The starting design was an 89-residue helical minibinder that rested its third and fourth helices against a bacterial nucleotidyltransferase family protein. All structures and effects on binding described here came from prediction, and none was measured in a laboratory.

Target sequence: MITDQQKEIVLKHLKPLHPFKVGIFGSYARGENSCQSDLDILVSLDYSKRISLLDLIGVEQDISDELGIKVDLVTEKSLSPLIRPYVEQDINYIFK

Starting design: SEADAAFKTAMLDLLRAMLAEGKFPDDVMDFMRDVLAGVEAGDPDPDEVAEILDILHDHMAELSFEPGEMIKEAARAHRRYLRHRAAQQ

Backbone model:
């Protein structure tokens, strides 16, 4: 699980992208994380604004640098049908 | 530099895999071949690299294998490469 301070850091860096939902999934959401676990973040974006992959990777790295945790920032658009049900089972929304 | 080598390796691996898959429109396939040639020559156009990575990322959910990690790793390597070059100016 991530702390309230860690949630604030995540949301601070995502704010310029104007997400309408942000969730944590995977091992951090299940409380099964280790020191080598990625922090898996699902972000829901309105693509009426242009948001490049490089923009997303920049935000991902900024979160990772401040938290000291490897971050995997995933957009809803990029979720395959194969993994979506597993993400939806785990998801813990930190912003709606 | 190591950033240059990592970027070249990530892009070659990605583009060769996507071209072998062969499931993109002809214009995207041609664009990938052009970017691949630039990467092989050691002089890729950074705007073209960014554009092809966006195109591939937009199609991730439709692909029959898991290229998503390759696309994101190539984008991370590209970002590091650009930052490394900017720091040397």
């Amino acid at each position: 699980m991530i702390t309230d301070q860690q949630k604030e850091i995540v949301l601070k860096h995502l704010k310029p992208l104007h997400p309408f939902k942000v969730g944590i999934f995977g091992s951090y959401a299940r409380g099964e994380n280790s020191c080598q676990s990625d922090l898996d973040i699902l972000v829901s974006l309105d693509y009426s604004k242009r948001i490049s992959l490089l923009d997303l990777i920049g935000v991902e790295q900024d979160i990772s640098d401040e938290l000291g945790i490897k971050v995997d920032l995933v957009t809803e658009k990029s979720l395959s049908p194969l993994i979506r049900p597993y993400v939806e089972q785990d998801i813990n929304y930190i912003f709606k | 530099s190591e950033a240059d080598a990592a970027f070249k390796t990530a892009m070659l691996d990605l583009l060769r895999a996507m071209l072998a898959e062969g499931k993109f429109p002809d214009d995207v396939m041609d664009f990938m071949r052009d970017v691949l040639a630039g990467v092989e020559a050691g002089d890729p156009d950074p705007d073209e690299v960014a554009e092809i990575l966006d195109i591939l990322h937009d199609h991730m959910a439709e692909l029959s294998f898991e290229p998503g990690e390759m696309i994101k790793e190539a984008a991370r390597a590209h970002r590091r490469y650009l930052r490394h070059r900017a720091a040397q100016q």

On helix 3, the binder's D54 lay against target S52 and hydrogen bonded to the backbone of target L53. Binder H57 touched that same leucine, D58 paired with target K77, and M60 and A61 rested on target S78. On helix 4, binder K72 and R76 formed salt bridges with target D72, which also had the binder's like-charged E69 nearby. Binder A75, H78 and R79 covered a target helix bearing L53, L54, I57 and G58. Each variant was made from the best design so far, called the reference, and compared with it. Replacements always refer to the binder.

The first variant combined K72R, R76Q and L82K, and was expected to hurt binding badly. No reliable pose emerged. In the reference, K72 paired with target D72 and hydrogen bonded to the backbone of target L73, while R76 bridged target E60 and D72 and lay on I57. L82 only grazed target L54. Neutral glutamine cannot form salt bridges, a plausible cost, although the three effects could not be separated.

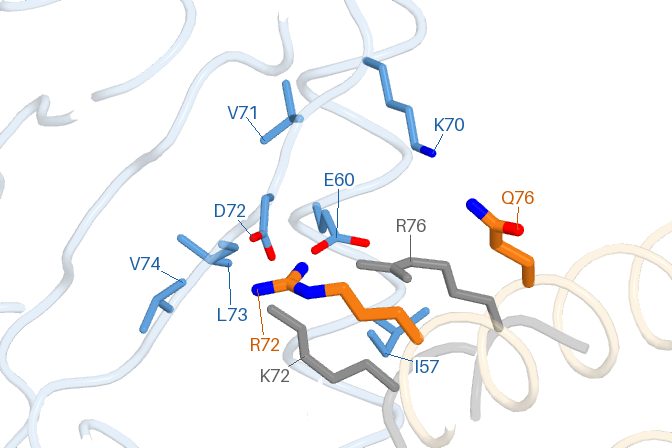
K72R and R76Q overlaid on the reference pose near target E60, D72 and L73, with old side chains gray, new ones orange and target residues blue. Only one of the repeated predictions is pictured each time, with dashes for its possible hydrogen bonds; the text goes by what most predictions agree on, which may be fewer bonds.

K72W, on its own, was expected to hurt a great deal. Tryptophan settled against target L53, L56, I57, L73 and T75, and binder R79 picked up a salt bridge to target D62. Both of the lysine's polar bonds were gone, however, which suggested that extra nonpolar contact could not substitute for them.

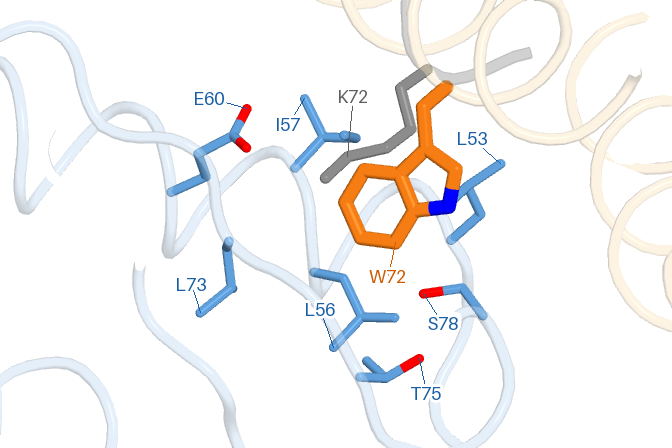
K72W with target L53, L56, I57, L73 and T75.

With A50P, D54E and R76I together, the expected harm was severe, and the binder could not be placed with confidence. A50 had hardly reached target L54, but proline tends to disrupt a helix. Glutamate lengthened the side chain that bonded to the backbone of target L53, and isoleucine removed the charge facing target E60 and D72. Any of these could have contributed.

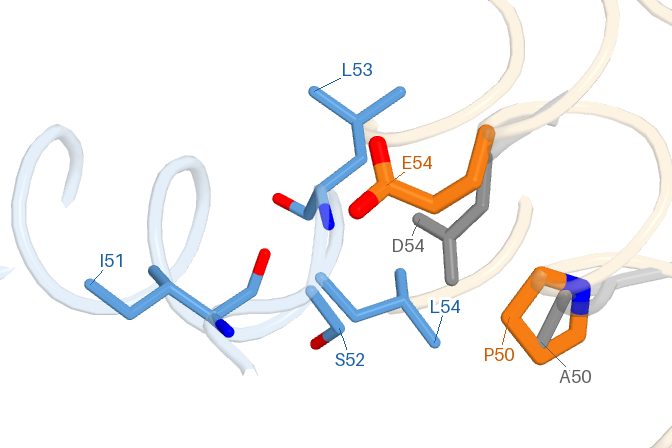
D54E and A50P overlaid on the reference pose beside target S52, L53 and L54.

F65L was expected to help. The phenylalanine on helix 4 had made no lasting contact, whereas leucine packed against target I83. Its smaller, branched side chain probably fitted this nonpolar spot better than a flat ring did. The variant became the reference, and L65 was carried forward.

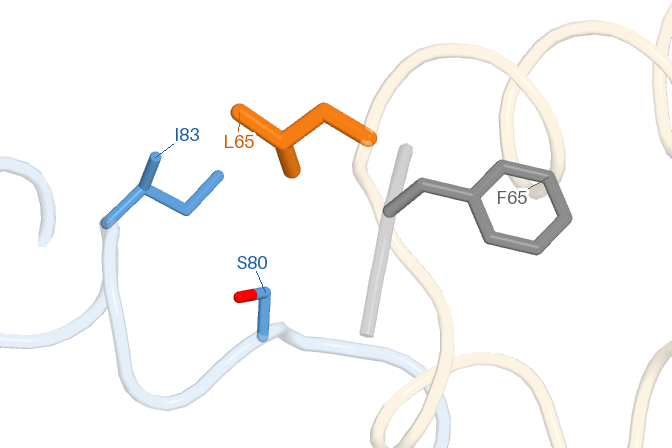
F65L near target S80 and I83, with the old binder overlaid on the new pose.

Next came D54P, which was expected to hurt substantially. Proline touched target L54 but gave up the aspartate's contact with S52 and its hydrogen bond to the L53 backbone. Further along helix 3, binder H57, M60 and A61 all left target S78. New polar bonds from binder R79 and R83 to target Q61, D62 and D65 apparently could not compensate. The lost bond, a distorted helix or both may have been responsible.

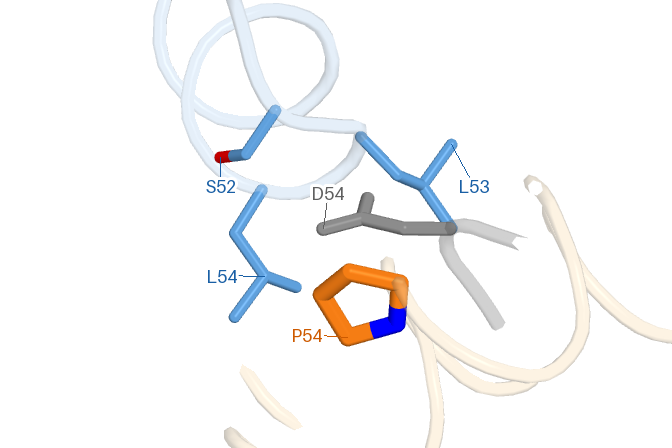
D54P beside target S52, L53 and L54.

The pair A61W and R79W was expected to hurt. Where alanine had only rested on target S78, W61 spread across S78 to P81 and hydrogen bonded to the backbone of K77 and S78. W79 covered target I57, G58 and Q61, as the arginine had. Binder H78 gained contact with target L54 and binder R83 paired with target D65, but L65 came away from target I83. That loss may have outweighed the gains.

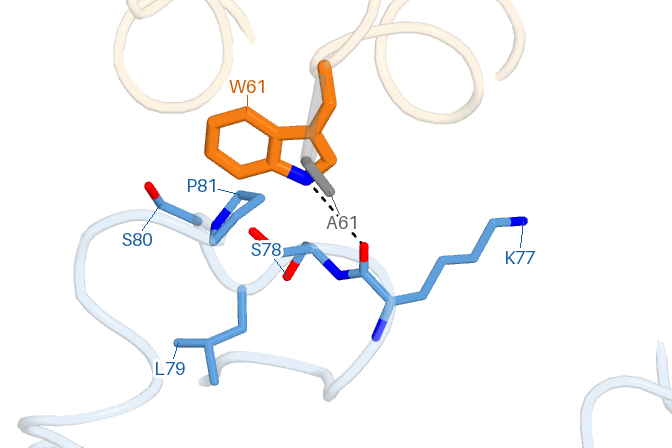
A61W alongside target K77, S78, L79, S80 and P81.

L65Y was also expected to hurt. Like the original phenylalanine, tyrosine found no stable partner, so the contact with target I83 disappeared. With both aromatic residues behaving alike, this site appeared to prefer a compact aliphatic side chain.

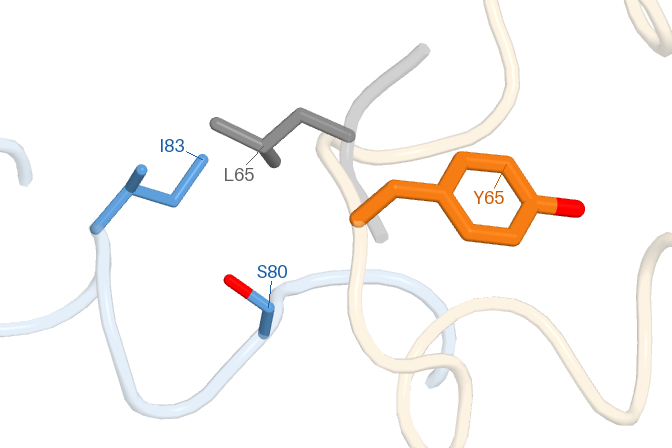
L65Y near target S80 and I83.

A3P and E69R, made together, were expected to help. Neither position held a steady contact before or after, so the contacts did not explain the gain. Reversing the charge at binder position 69 might have suited the acidic region around target D72, but that was not tested separately. Both replacements entered the reference.

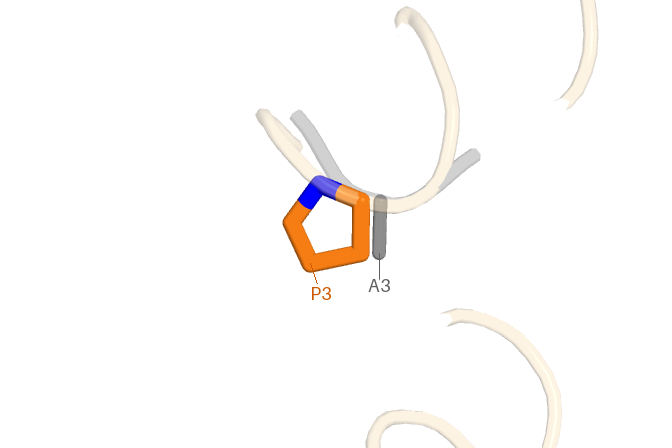
A3P, with no target residue close enough to be drawn.

The combination of L53I, A61W and R76A was expected to hurt heavily, and it yielded no dependable pose. Binder L53 had only brushed the target's L53, and A61 had sat on target S78. Alanine at 76 removed the side chain that reached target I57, E60 and D72. That loss was a reasonable suspect, though the other two replacements could not be cleared.

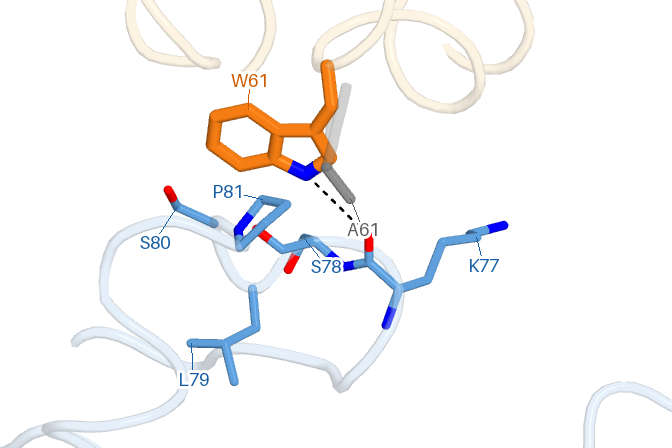
A61W with the target stretch from K77 to P81.

For L53M, A75Y and R79D, the expected damage was again large, and the binder's position was uncertain. Methionine replaced a marginal contact. Tyrosine needed much more room than A75 had occupied against target L53, and aspartate put a short, negative side chain where R79 had covered target I57, G58 and Q61. Crowding or repulsion from nearby target acids could have played a part.

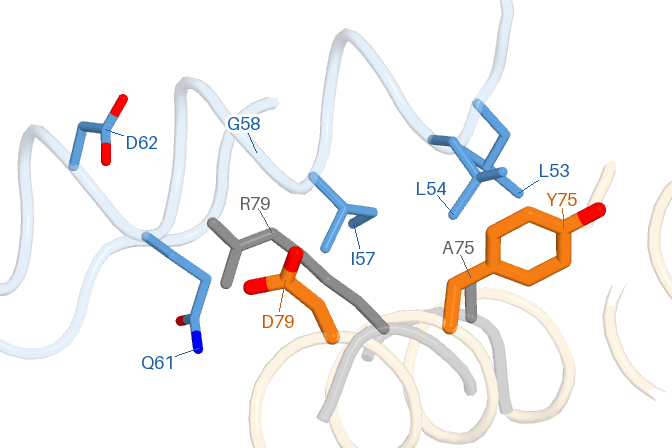
R79D and A75Y near target L53, L54, I57, G58, Q61 and D62.

M18Q, H78F and R79N together were expected to make little difference. Position 18 on helix 1 stayed clear of the target. F78 packed on target L54, which the histidine had only skimmed, while N79 kept target I57 but lost G58 and Q61. Binder R83 gained contacts with target Q61 and D62. The gains and losses may have cancelled, and none of these replacements was kept.

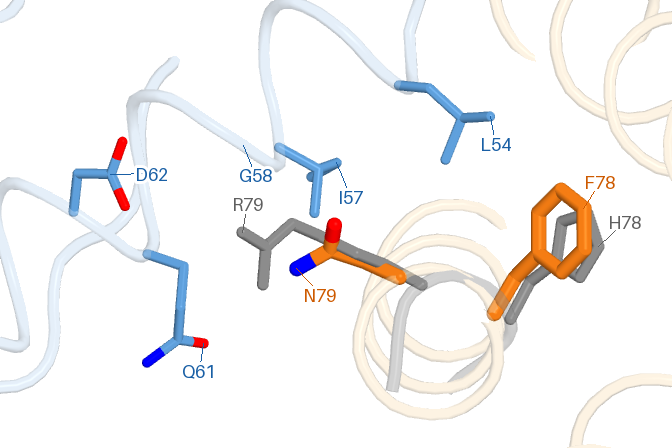
R79N and H78F facing target L54, I57, G58, Q61 and D62.

The single replacement K72E was expected to hurt sharply, and no convincing complex formed in the model. It put a negative charge where lysine had paired with target D72, and glutamate could not donate the hydrogen bond to the L73 backbone. Lost bonds and repulsion were the likely causes.

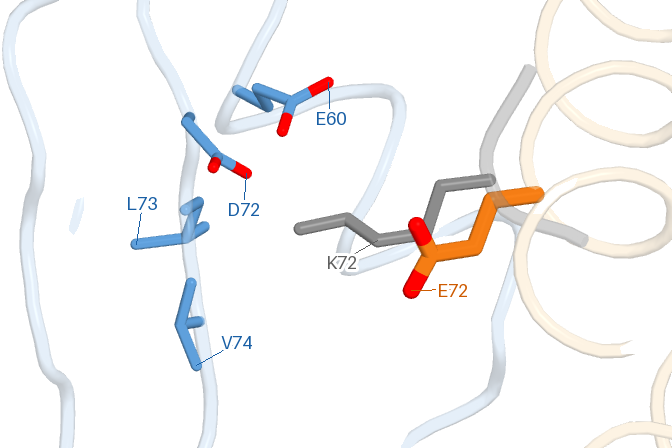
K72E near target E60, D72, L73 and V74.

A variant carrying M60Q, K72L and R79L was expected to hurt greatly. It too lacked a trustworthy pose. M60 had rested on target S78, and R79 on target I57, G58 and Q61. Leucine at 72 could make neither of the lysine's polar bonds, which fitted the earlier results there, although this variant did not isolate that effect.

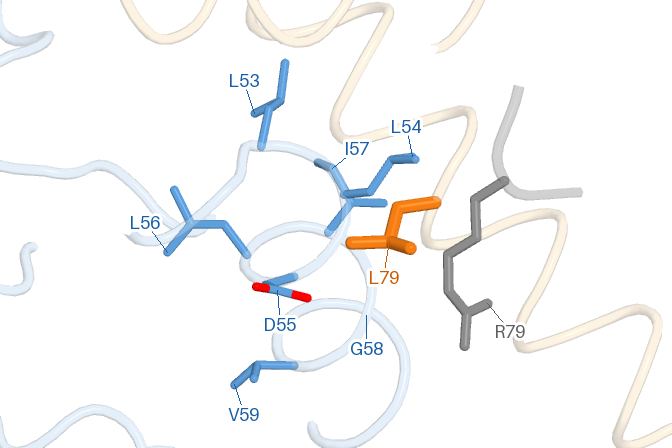
R79L overlaid on the reference pose beside target L54, I57 and G58.

A61L alone was expected to hurt by a wide margin. Leucine touched target K77 as well as S78, binder D58 paired with target K77, and binder R79 hydrogen bonded to target Q61. Meanwhile, binder H57 lost its contact with target S78. Helix 3 may have sat less well, but the contacts did not explain so large a penalty. Size alone was not a full answer either, since a variant with the bulkier W61 had suffered less.

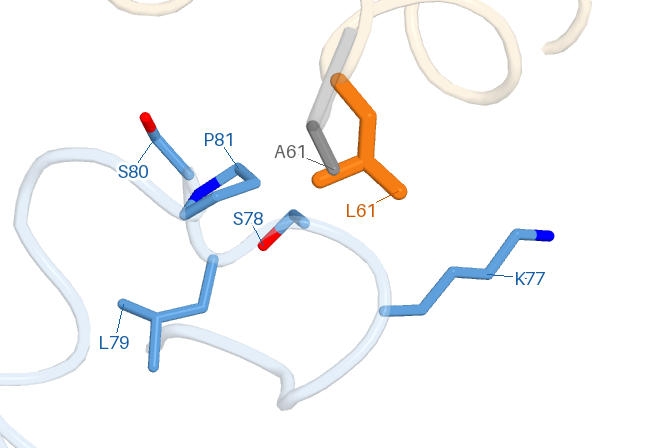
A61L next to target K77, S78 and P81.

Together, A61G, I71V and R76K were expected to hurt considerably. Glycine made only faint contact with target S78 to P81, and valine, like isoleucine, scarcely reached target L53. K76 retained target I57 and E60 but lost D72. Binder K72 gained a bridge to target E60 and binder D58 engaged target K77, while R79 left target Q61. Arginine's broad charged tip may have been needed to span both acids, though glycine could also have loosened helix 3.

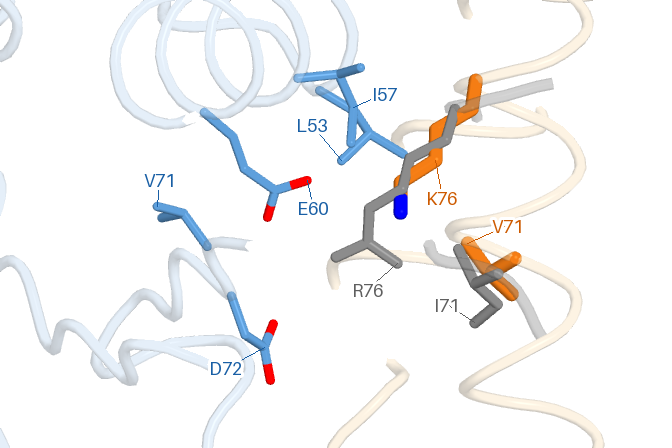
R76K and I71V with target L53, I57, E60 and D72.

L53W, D54T and H57G were jointly expected to hurt. The binder shifted, with W53 packing on target L53 and L54 and making a backbone-to-backbone hydrogen bond with L53. T54 moved from target S52 and L53 to R50, and G57 kept only glancing contact with target I51 and L53. Binder E51, L56 and A61 found target R50, L53 and Y47, respectively. However, M60 and A61 left target S78, and K72 lost its bond to the target L73 backbone. The new arrangement seemed to surrender more than it gained.

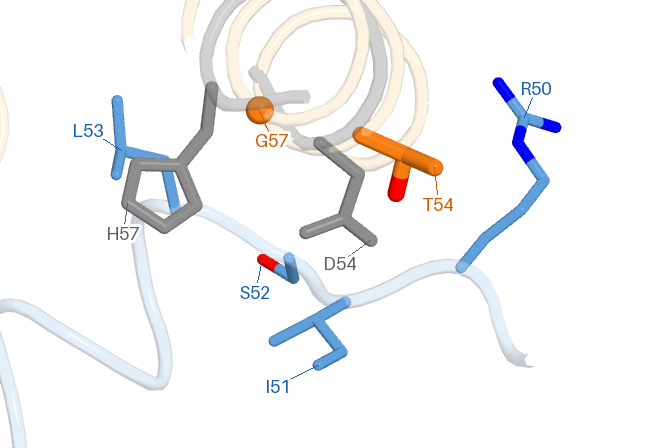
D54T and H57G near target R50, I51, S52 and L53, with the old binder overlaid on the new pose.

Three lysines, A61K, I71K and R79K, were expected to hurt severely, and the pose could not be settled. Two of them placed charges where nonpolar residues had rested on target S78 or grazed target L53. The third replaced the arginine lying over target I57, G58 and Q61. Partly burying the new charges may have been costly, but no single replacement could be blamed.

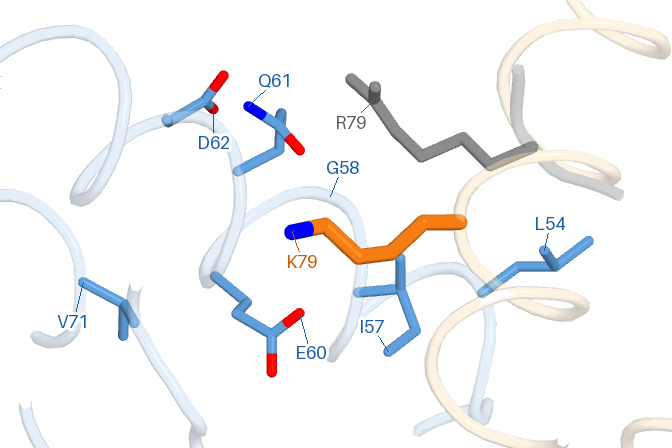
R79K overlaid on the reference pose near target I57, G58, Q61 and D62.

K72R by itself was expected to hurt a great deal. Arginine preserved the salt bridge with target D72 but lost the hydrogen bond to the L73 backbone, and binder A61 lifted off target S78. Positive charge was evidently not enough. Lysine's compact tip seemed suited to meeting the acid and the backbone of this target strand at once.

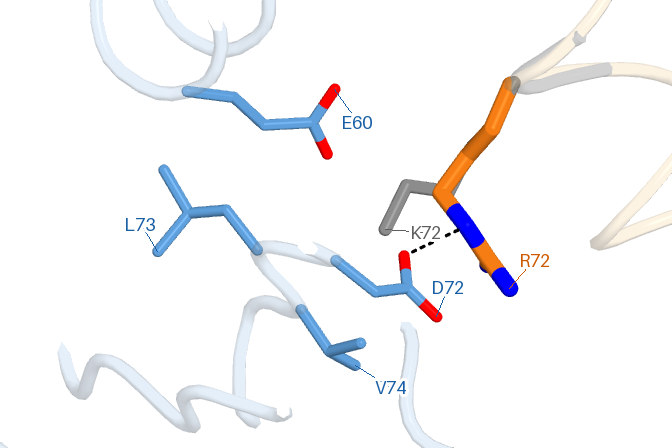
K72R beside target E60, D72, L73 and V74.

A5R, H78F and R79Y in combination were expected to help. Position 5 on helix 1 made no steady contact in either form. F78 again turned a faint touch on target L54 into packing, and Y79 kept target I57, G58 and Q61 while adding L54. The two rings plausibly covered this largely nonpolar helix face better, helped by the room that a glycine leaves. F78 had also appeared in a variant with no expected change, so it could not take the credit alone. All three replacements were kept.

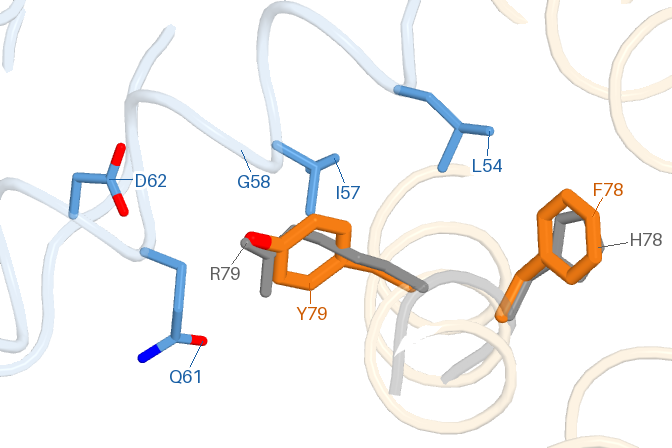
R79Y and H78F against target L54, I57, G58, Q61 and D62.

That variant was the best overall. It carried A3P, A5R, F65L, E69R, H78F and R79Y, had a confidently modelled interface, and was predicted to bind far better than the starting design.

Final design: SEPDRAFKTAMLDLLRAMLAEGKFPDDVMDFMRDVLAGVEAGDPDPDEVAEILDILHDHMAELSLEPGRMIKEAARAFYRYLRHRAAQQ

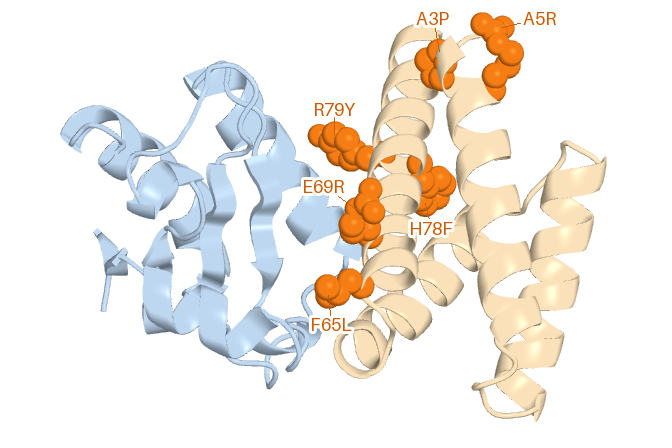
The whole final complex, with the target pale blue, the binder pale orange and side chains that differ from the start shown as orange spheres.

For this target, the predictions favored a precise polar core with nonpolar packing around it. Binder position 72 called for lysine, bonding to target D72 and the L73 backbone. Arginine at 76 spanned target E60 and D72, though it was only ever replaced alongside other residues. On helix 3, the preferred arrangement kept D54 at the backbone of target L53, with H57, M60 and a small A61 on target S78. Around that core, the predictions favored leucine at 65 against target I83, alanine at 75 against target L53 and I57, and phenylalanine at 78 with tyrosine at 79 over the target's L54 to Q61 face.

They argued against replacing K72, even with arginine, and against proline at 54, leucine at 61 or an aromatic ring at 65. New contacts generally did not pay when the binder lost its hold on target S78 or the strand at D72 and L73.